# Nanobody variants against a Campylobacterota type II secretion system protein

The starting design is a nanobody that rests all three CDR loops against a mostly helical surface of its target, a type II secretion system protein from Campylobacterota.

Target sequence, possibly a single domain: MHRQAILTQLGYSVSENTIAQLERVIANTVGFEHIEKHLITLHDALKPLHSFVALSSNKDYFKIKNEAHGDELIDEVNAIIAKWAEKYKVTLEKVPNKHTYYVIAYK

Starting nanobody: QLQLVESGGGLVQAGGSMRLSCAASGTSFPFIMGWHRQAPGKQRELVARILGDVPKYDDSVKGRFTISRDNTKNTVYLQMNSLKVEDTAVYYCAAAEGFLPPMSPDDYLYWGQGTQVTVSS

Computed backbone of the complex, before any changes:
């Protein structure tokens, strides 16, 4: 139920595979219970900016993907993500050469 | 309660420069700040906004105007260079809440009283 809701809110089909992936990502994210609601809220806030939260299977982290259209909006969305992480005490790790951030842990 | 007070406006010749200031008080310094302007008979329009330290400009002022913020003074600035007669307007400082970039003036919840900028030929 709870896992199913998270998957649906992030735009994933619910299946054994997506549930298993989500459980690995949650288990790998120290302090996720402090991050969960803020991450979902960020996902919804970023949708109008063509940006979103997704699961990464290779690293077993959530990622925040900045796919905003145009250099100015890309920069603004990066600033939003940075301010969000600061406010909610989330450790991020930026993917080299991409506007993508792994959600590592609650500080 | 957040209060915004503009200063620095006045009369300037075309080609000149002017710096506007907006002092914020009453609450923590907002993440999203912007400058709008309204010329006689026209709608209020965005000039520049700043999200943290990241600026965005209306096309009509790119390369001539610079928005910046000083978090130690809770102040946002608008440096206006190469001023044109069409820049004549009342300039308003505004702030929005949350993390979303404002899509229109209606998304800004706090406004200053305005400062007149007049550019003469």
């Amino acid at each position: 139920m709870h896992r199913q809701a998270i998957l649906t809110q992030l735009g994933y089909s619910v299946s054994e595979n997506t549930i298993a992936q989500l459980e690995r990502v949650i288990a790998n994210t120290v302090g996720f219970e402090h991050i969960e609601k803020h991450l979902i809220t960020l996902h919804d806030a970023l949708k109008p900016l063509h940006s979103f939260v997704a699961l990464s299977s290779n690293k077993d982290y959530f990622k925040i993907k900045n796919e905003a259209h145009g250099d100015e909006l890309i920069d603004e969305v990066n600033a939003i993500i940075a301010k969000w992480a600061e406010k909610y005490k989330v450790t991020l790790e930026k993917v080299p050469n991409k506007h993508t951030y792994y959600v590592i842990a609650y500080k | 309660q957040l209060q915004l007070v503009e200063s620095g406006g006045g009369l300037v010749q075309a080609g000149g420069s002017m710096r506007l200031s907006c002092a914020a008080s009453g609450t923590s310094f907002p993440f999203i700040m912007g400058w709008h302007r309204q010329a006689p008979g026209k709608q209020r329009e965005l000039v520049a906004r700043i999200l943290g330290d990241v600026p965005k400009y209306d096309d009509s002022v790119k390369g001539r105007f610079t928005i910046s913020r000083d978090n130690t003074k809770n102040t946002v600035y608008l440096q206006m260079n190469s001023l044109k007669v069409e820049d004549t307007a009342v300039y308003y400082c505004a702030a929005a809440e949350g993390f979303l970039p404002p899509m229109s003036p209606d998304d800004y919840l706090y406004w200053g009283q305005g400062t007149q900028v007049t550019v003469s030929s």

Numbering is sequential along each chain, with no antibody scheme. The binder's F31, in CDR1, lies against target A79, I80 and K83. In CDR2, R49 forms a salt bridge with target E76, while L51, V54 and K56 gather around the same glutamate. Framework K62 pairs with target E72. In CDR3, F99 meets target K83, K87 and Y88, L100 touches target A45, and P101 sits against target L49 and I80.

All structures and outcomes here are computed predictions, unconfirmed by experiment.

## Trial 1: F31D/F99W

For the F31D/F99W variant, the predicted strength of binding grows greatly. In CDR3, the larger tryptophan loses target K87 but keeps K83 and Y88 and adds T41, L42, A45, I80 and W84. In CDR1, aspartate gives up target A79 and I80 and forms a salt bridge with K83, though close to the like-charged E86. The broader aromatic packing plausibly drives the gain, but neither substitution is tested alone. This variant becomes the running best.

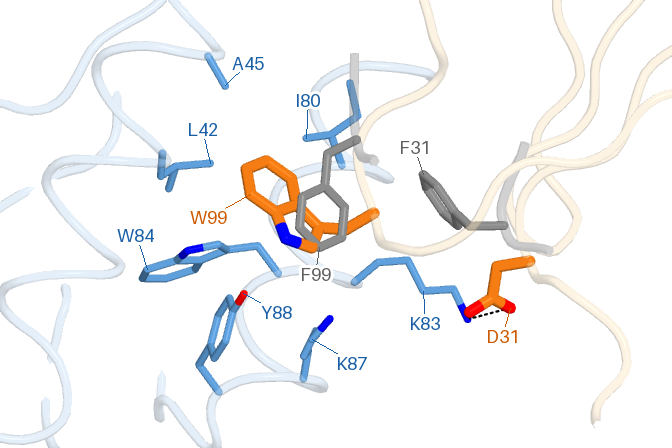
F99W and F31D near target I80, K83, W84 and Y88, with old side chains gray, new ones orange and target residues blue. Each close-up shows one of several predicted models, with close polar atoms joined by dashes; some don't hold up in repeat predictions, and the text doesn't count them.

## Trial 2: D31F/S104R

Following D31F/S104R, this binder is expected to bind the target more tightly. Phenylalanine trades the salt bridge for renewed packing against target A79 and I80, and removes the negative charge near E86. CDR3 position 104 makes no consistent target contact as either serine or arginine. The restored ring is therefore the likelier cause, although an indirect contribution from arginine is possible. Both substitutions are carried forward.

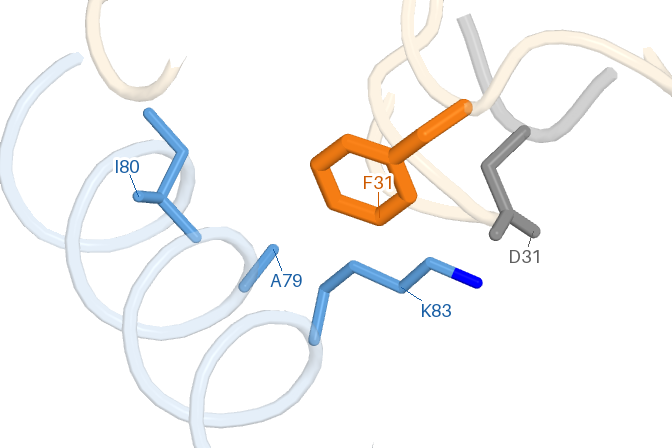
D31F beside target A79, I80 and K83.

## Trial 3: F31V/M103P

The F31V/M103P mutant is predicted to be strongly affinity-reducing. In the running best, F31 covers target A79, I80 and K83, and CDR3's M103 touches target L49. The variant cannot be placed reliably, so its contacts are unknown. Valine may be too short, and proline may distort the loop.

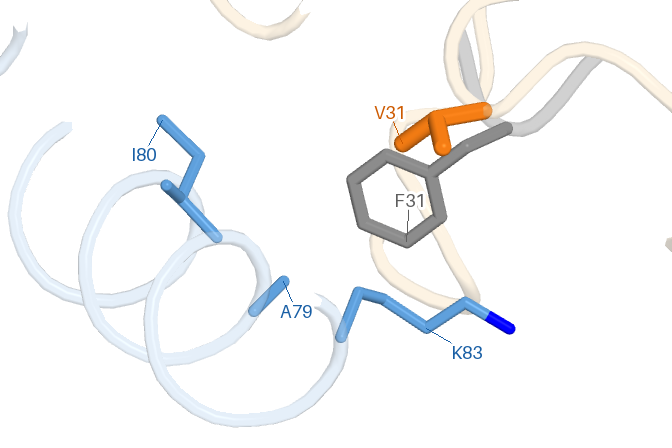
F31V with target A79, I80 and K83.

## Trial 4: V54I/L100R

The prediction is that V54I/L100R weakens binding sharply. Beforehand, CDR2's V54 fits against target D75, E76 and A79, while CDR3's L100 leans on target L49. No dependable binding arrangement emerges afterward. Isoleucine could crowd the helix, or arginine could bring charge to a nonpolar contact. Neither is kept.

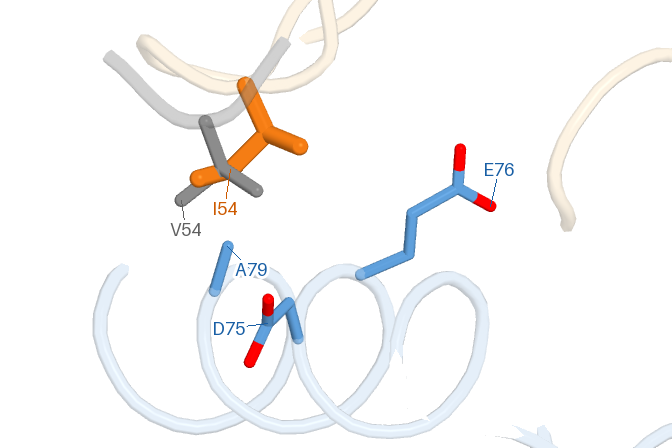
V54I beside target D75, E76 and A79.

## Trial 5: K56R/L100F

By the model's reckoning, the K56R/L100F variant is a weaker binder than the running best. In CDR2, arginine retains lysine's packing against target E76 and forms salt bridges with E72 and E76. In CDR3, phenylalanine reaches target P48 as well as L49. However, binder P101 loses target E76, and binder M103 loses target L49. The ring may displace its loop neighbors at a cost the salt bridges do not repay.

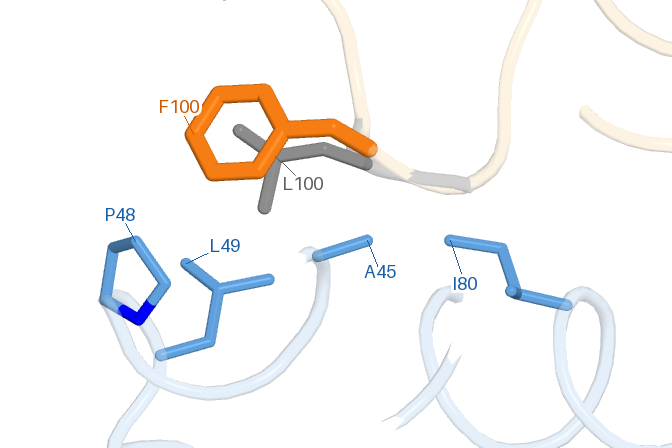
L100F among target A45, P48, L49 and I80.

## Trial 6: M103W

For the M103W variant, the computed strength of binding shrinks greatly. Methionine in CDR3 touches L49 in a target loop, whereas tryptophan finds no lasting contact. A slim, flexible side chain seems to fit here better than a bulky, rigid ring, and M103 stays.

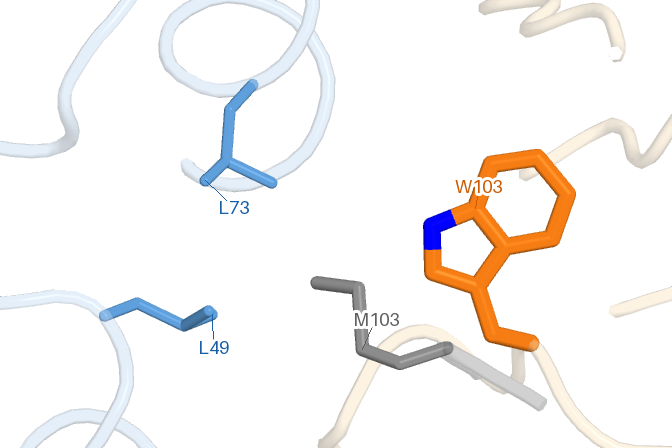
M103W with target L49 and L73.

## Trial 7: R49K/L100H

Following R49K/L100H, this binder is expected to bind much less tightly. Lysine preserves CDR2's salt bridge to target E76, while CDR3 position 100 shifts from target L49 to A45. Binder D53 gains a salt bridge to target K83, and binder W99 a hydrogen bond to target Y88. Yet binder F31 loses target A79 and I80, and binder L51 also leaves I80. The new polar contacts apparently cannot replace that nonpolar packing.

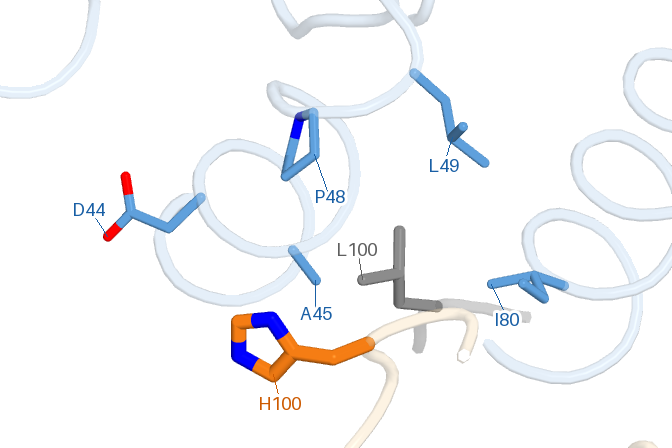
L100H with target D44, A45, P48, L49 and I80.

## Trial 8: P101I

The P101I mutant is predicted to be affinity-enhancing. Isoleucine keeps this CDR3 position's contacts with target L49, E76 and I80, and adds V77. Nearby, binder L100 moves from target L49 to A45, and binder W99 loses target L42. The branched side chain probably fills the hydrophobic space beside the helix better than proline's compact ring. P101I joins the running best.

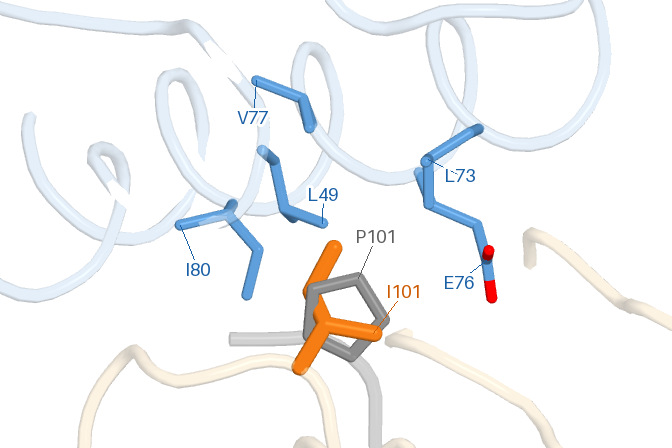
P101I among target L49, L73, E76, V77 and I80.

## Trial 9: F31L

The prediction is that F31L weakens binding substantially. Leucine in CDR1 retains target K83 but loses A79 and I80, although binder L51 picks up A79. Hydrophobicity alone appears insufficient here; the reach and flat face of phenylalanine probably matter.

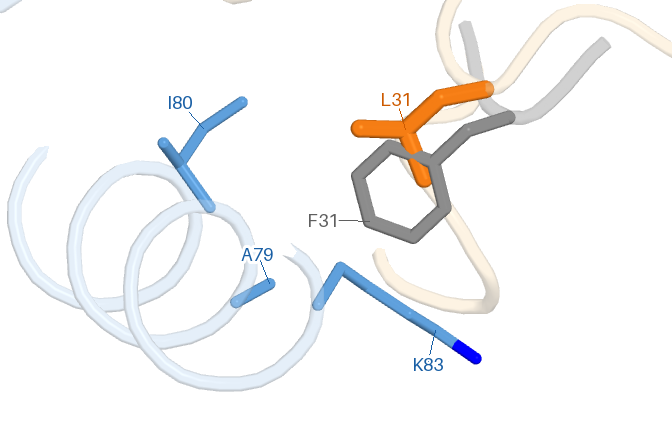
F31L with target A79, I80 and K83.

## Trial 10: F31W/R49S

By the model's reckoning, F31W/R49S is a far weaker binder than the running best. It enlarges the CDR1 ring that covers target A79, I80 and K83, and removes the CDR2 charge that pairs with target E76. Either could be costly, but the modelled complex is too uncertain to show what happens.

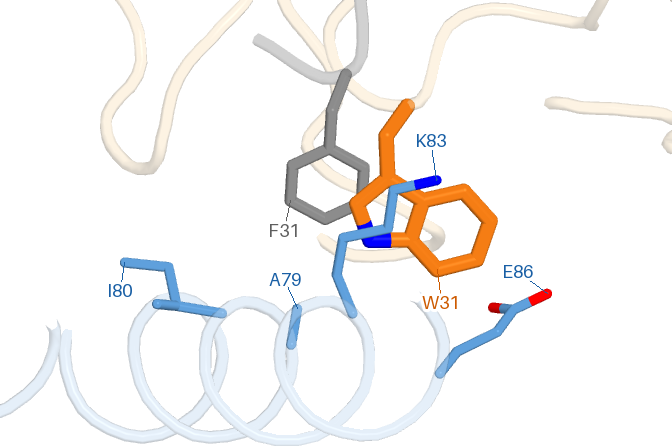
F31W with target A79, I80, K83 and E86.

## Trial 11: F31Y/W99F

For the F31Y/W99F variant, predicted binding strength falls steeply. Tyrosine in CDR1 keeps target I80 and K83, but exchanges packing against A79 for a hydrogen bond to its backbone. Phenylalanine in CDR3 touches the same target residues as tryptophan: I80, K83, W84, K87 and Y88. The added hydroxyl may suit its site poorly, or the smaller ring at 99 may bury less surface.

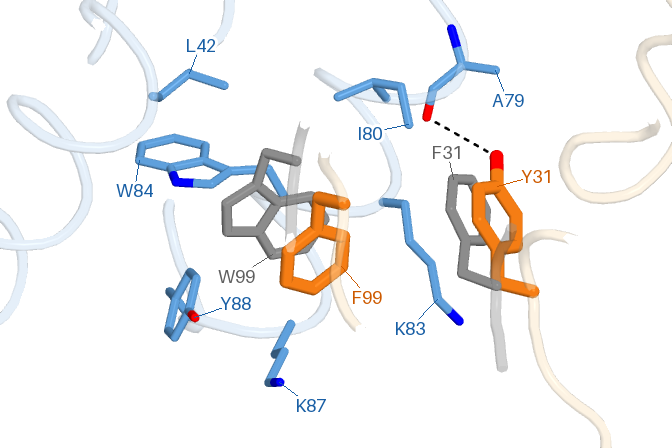
W99F and F31Y near target A79, I80, K83, W84 and Y88.

## Trial 12: R49K/W99S

Following R49K/W99S, this binder is expected to hold the target far less tightly. Its position on the target is unresolved. Serine probably cannot replace the CDR3 ring spanning target I80, K83, W84, K87 and Y88, and lysine in CDR2 may engage target E76 less well than arginine.

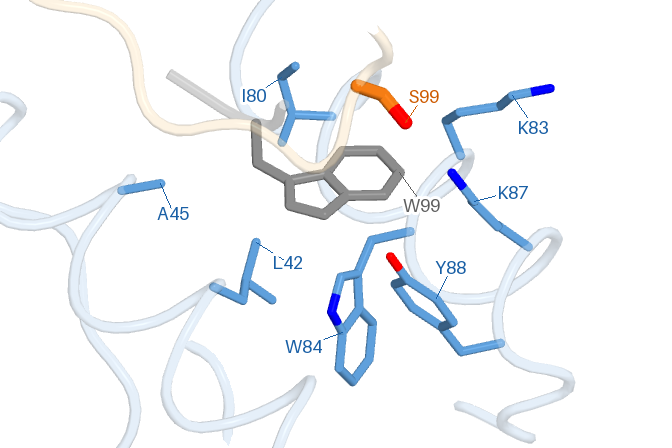
W99S laid onto the earlier design's pose, near target I80, K83, W84 and Y88.

## Trial 13: F31R

The F31R mutant is computed to be severely affinity-reducing. There is no trustworthy placement from which to read new contacts. Arginine would put positive charge beside target K83 and remove CDR1's aromatic cover from A79 and I80, a plausible double penalty.

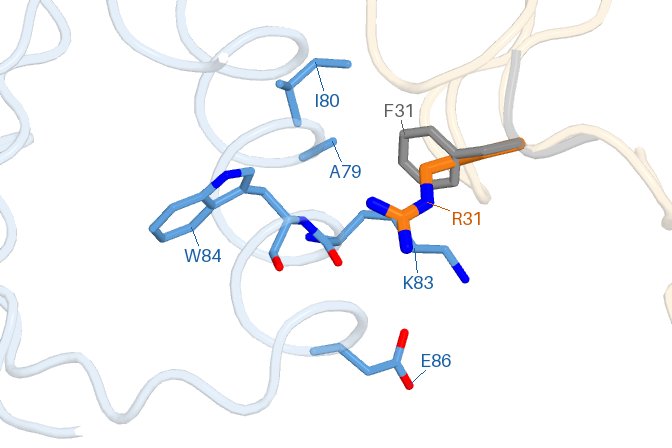
F31R laid onto the earlier design's pose, with target A79, I80, K83, W84 and E86.

## Trial 14: F31I/W99F

The prediction is that F31I/W99F weakens binding greatly. Isoleucine in CDR1 holds only target K83, losing A79 and I80, while binder I32 comes into contact with I80. In CDR3, phenylalanine keeps tryptophan's partners, but I101 loses target V77. The losses at position 31 echo F31L, though W99F may share the blame.

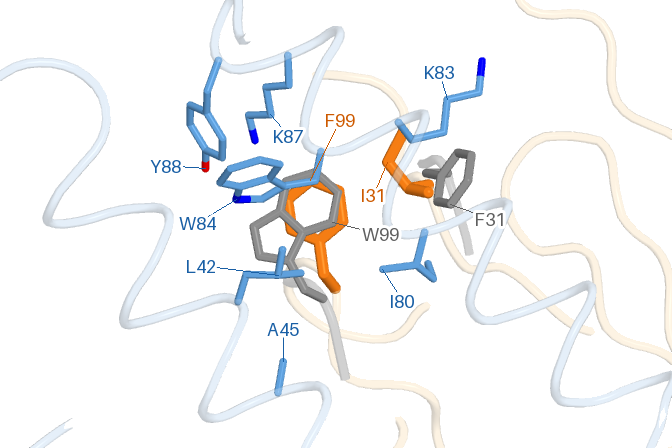
W99F and F31I near target I80, K83, W84 and Y88.

## Trial 15: F31Y/R49T

As modelled, the F31Y/R49T variant is a much weaker binder than the running best. It settles into no convincing orientation. Threonine in CDR2 cannot form arginine's salt bridge to target E76, and tyrosine adds a polar group where CDR1 meets target A79 and I80. Both may contribute.

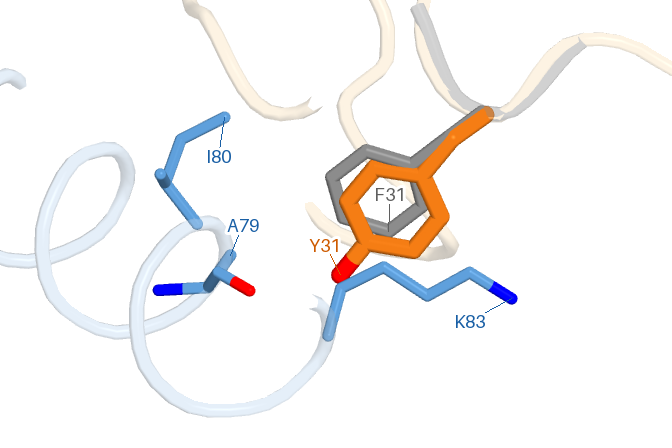
F31Y laid onto the earlier design's pose, beside target A79, I80 and K83.

## Trial 16: F31Y

For the F31Y variant, the predicted strength of binding drops sharply. Tyrosine keeps target I80 and K83 but loses A79, while binder I32 gains contact with I80. The hydroxyl probably upsets a close nonpolar fit. Since F31Y is so costly alone, trials 11 and 15 cannot establish the effect of W99F or R49T. The running best is unchanged.

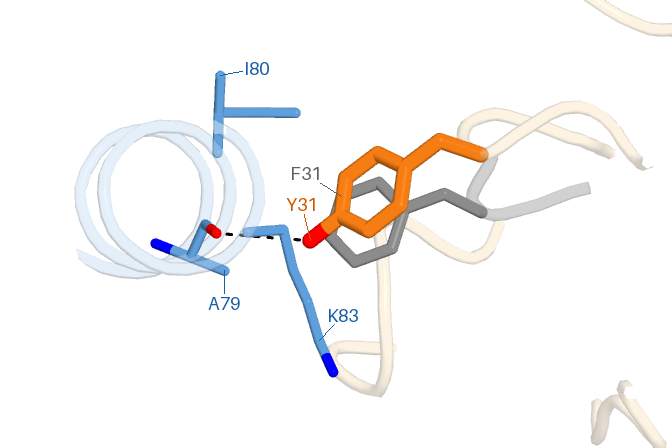
F31Y beside target A79, I80 and K83.

## The best design and what the target favors

The overall best is the trial 8 variant. It differs from the starting design by F99W/P101I/S104R and is predicted to bind far more strongly, with a confidently modelled interface.

Final nanobody: QLQLVESGGGLVQAGGSMRLSCAASGTSFPFIMGWHRQAPGKQRELVARILGDVPKYDDSVKGRFTISRDNTKNTVYLQMNSLKVEDTAVYYCAAAEGWLIPMRPDDYLYWGQGTQVTVSS

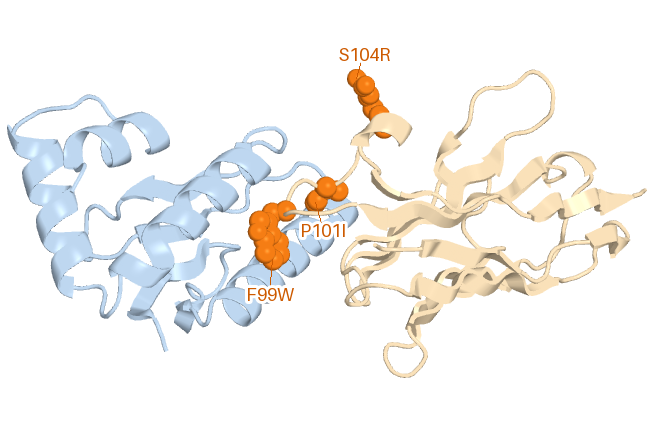
The final complex, with the target pale blue, the binder pale orange and side chains that differ from the start as orange spheres.

The predictions favor closely fitted nonpolar packing around target I80. On the binder, that means phenylalanine at 31, isoleucine at 101 reaching target V77, and probably tryptophan at 99 against target W84 and Y88, although position 99 is never varied alone. Flexible M103 and aliphatic L100 cover target L49 and A45, while binder L51 and V54 line the helix bearing target E76.

Positive side chains complement the acidic part of the site: binder R49 pairs with target E76, and binder K56 and K62 with target E72. Every variant replacing R49 or L100 fares worse, though always alongside a second substitution. Binder R104 has no demonstrated role.

The predictions disfavor leucine, tyrosine or arginine at 31, tryptophan at 103, and variants that gain polar contacts while giving up existing hydrophobic packing.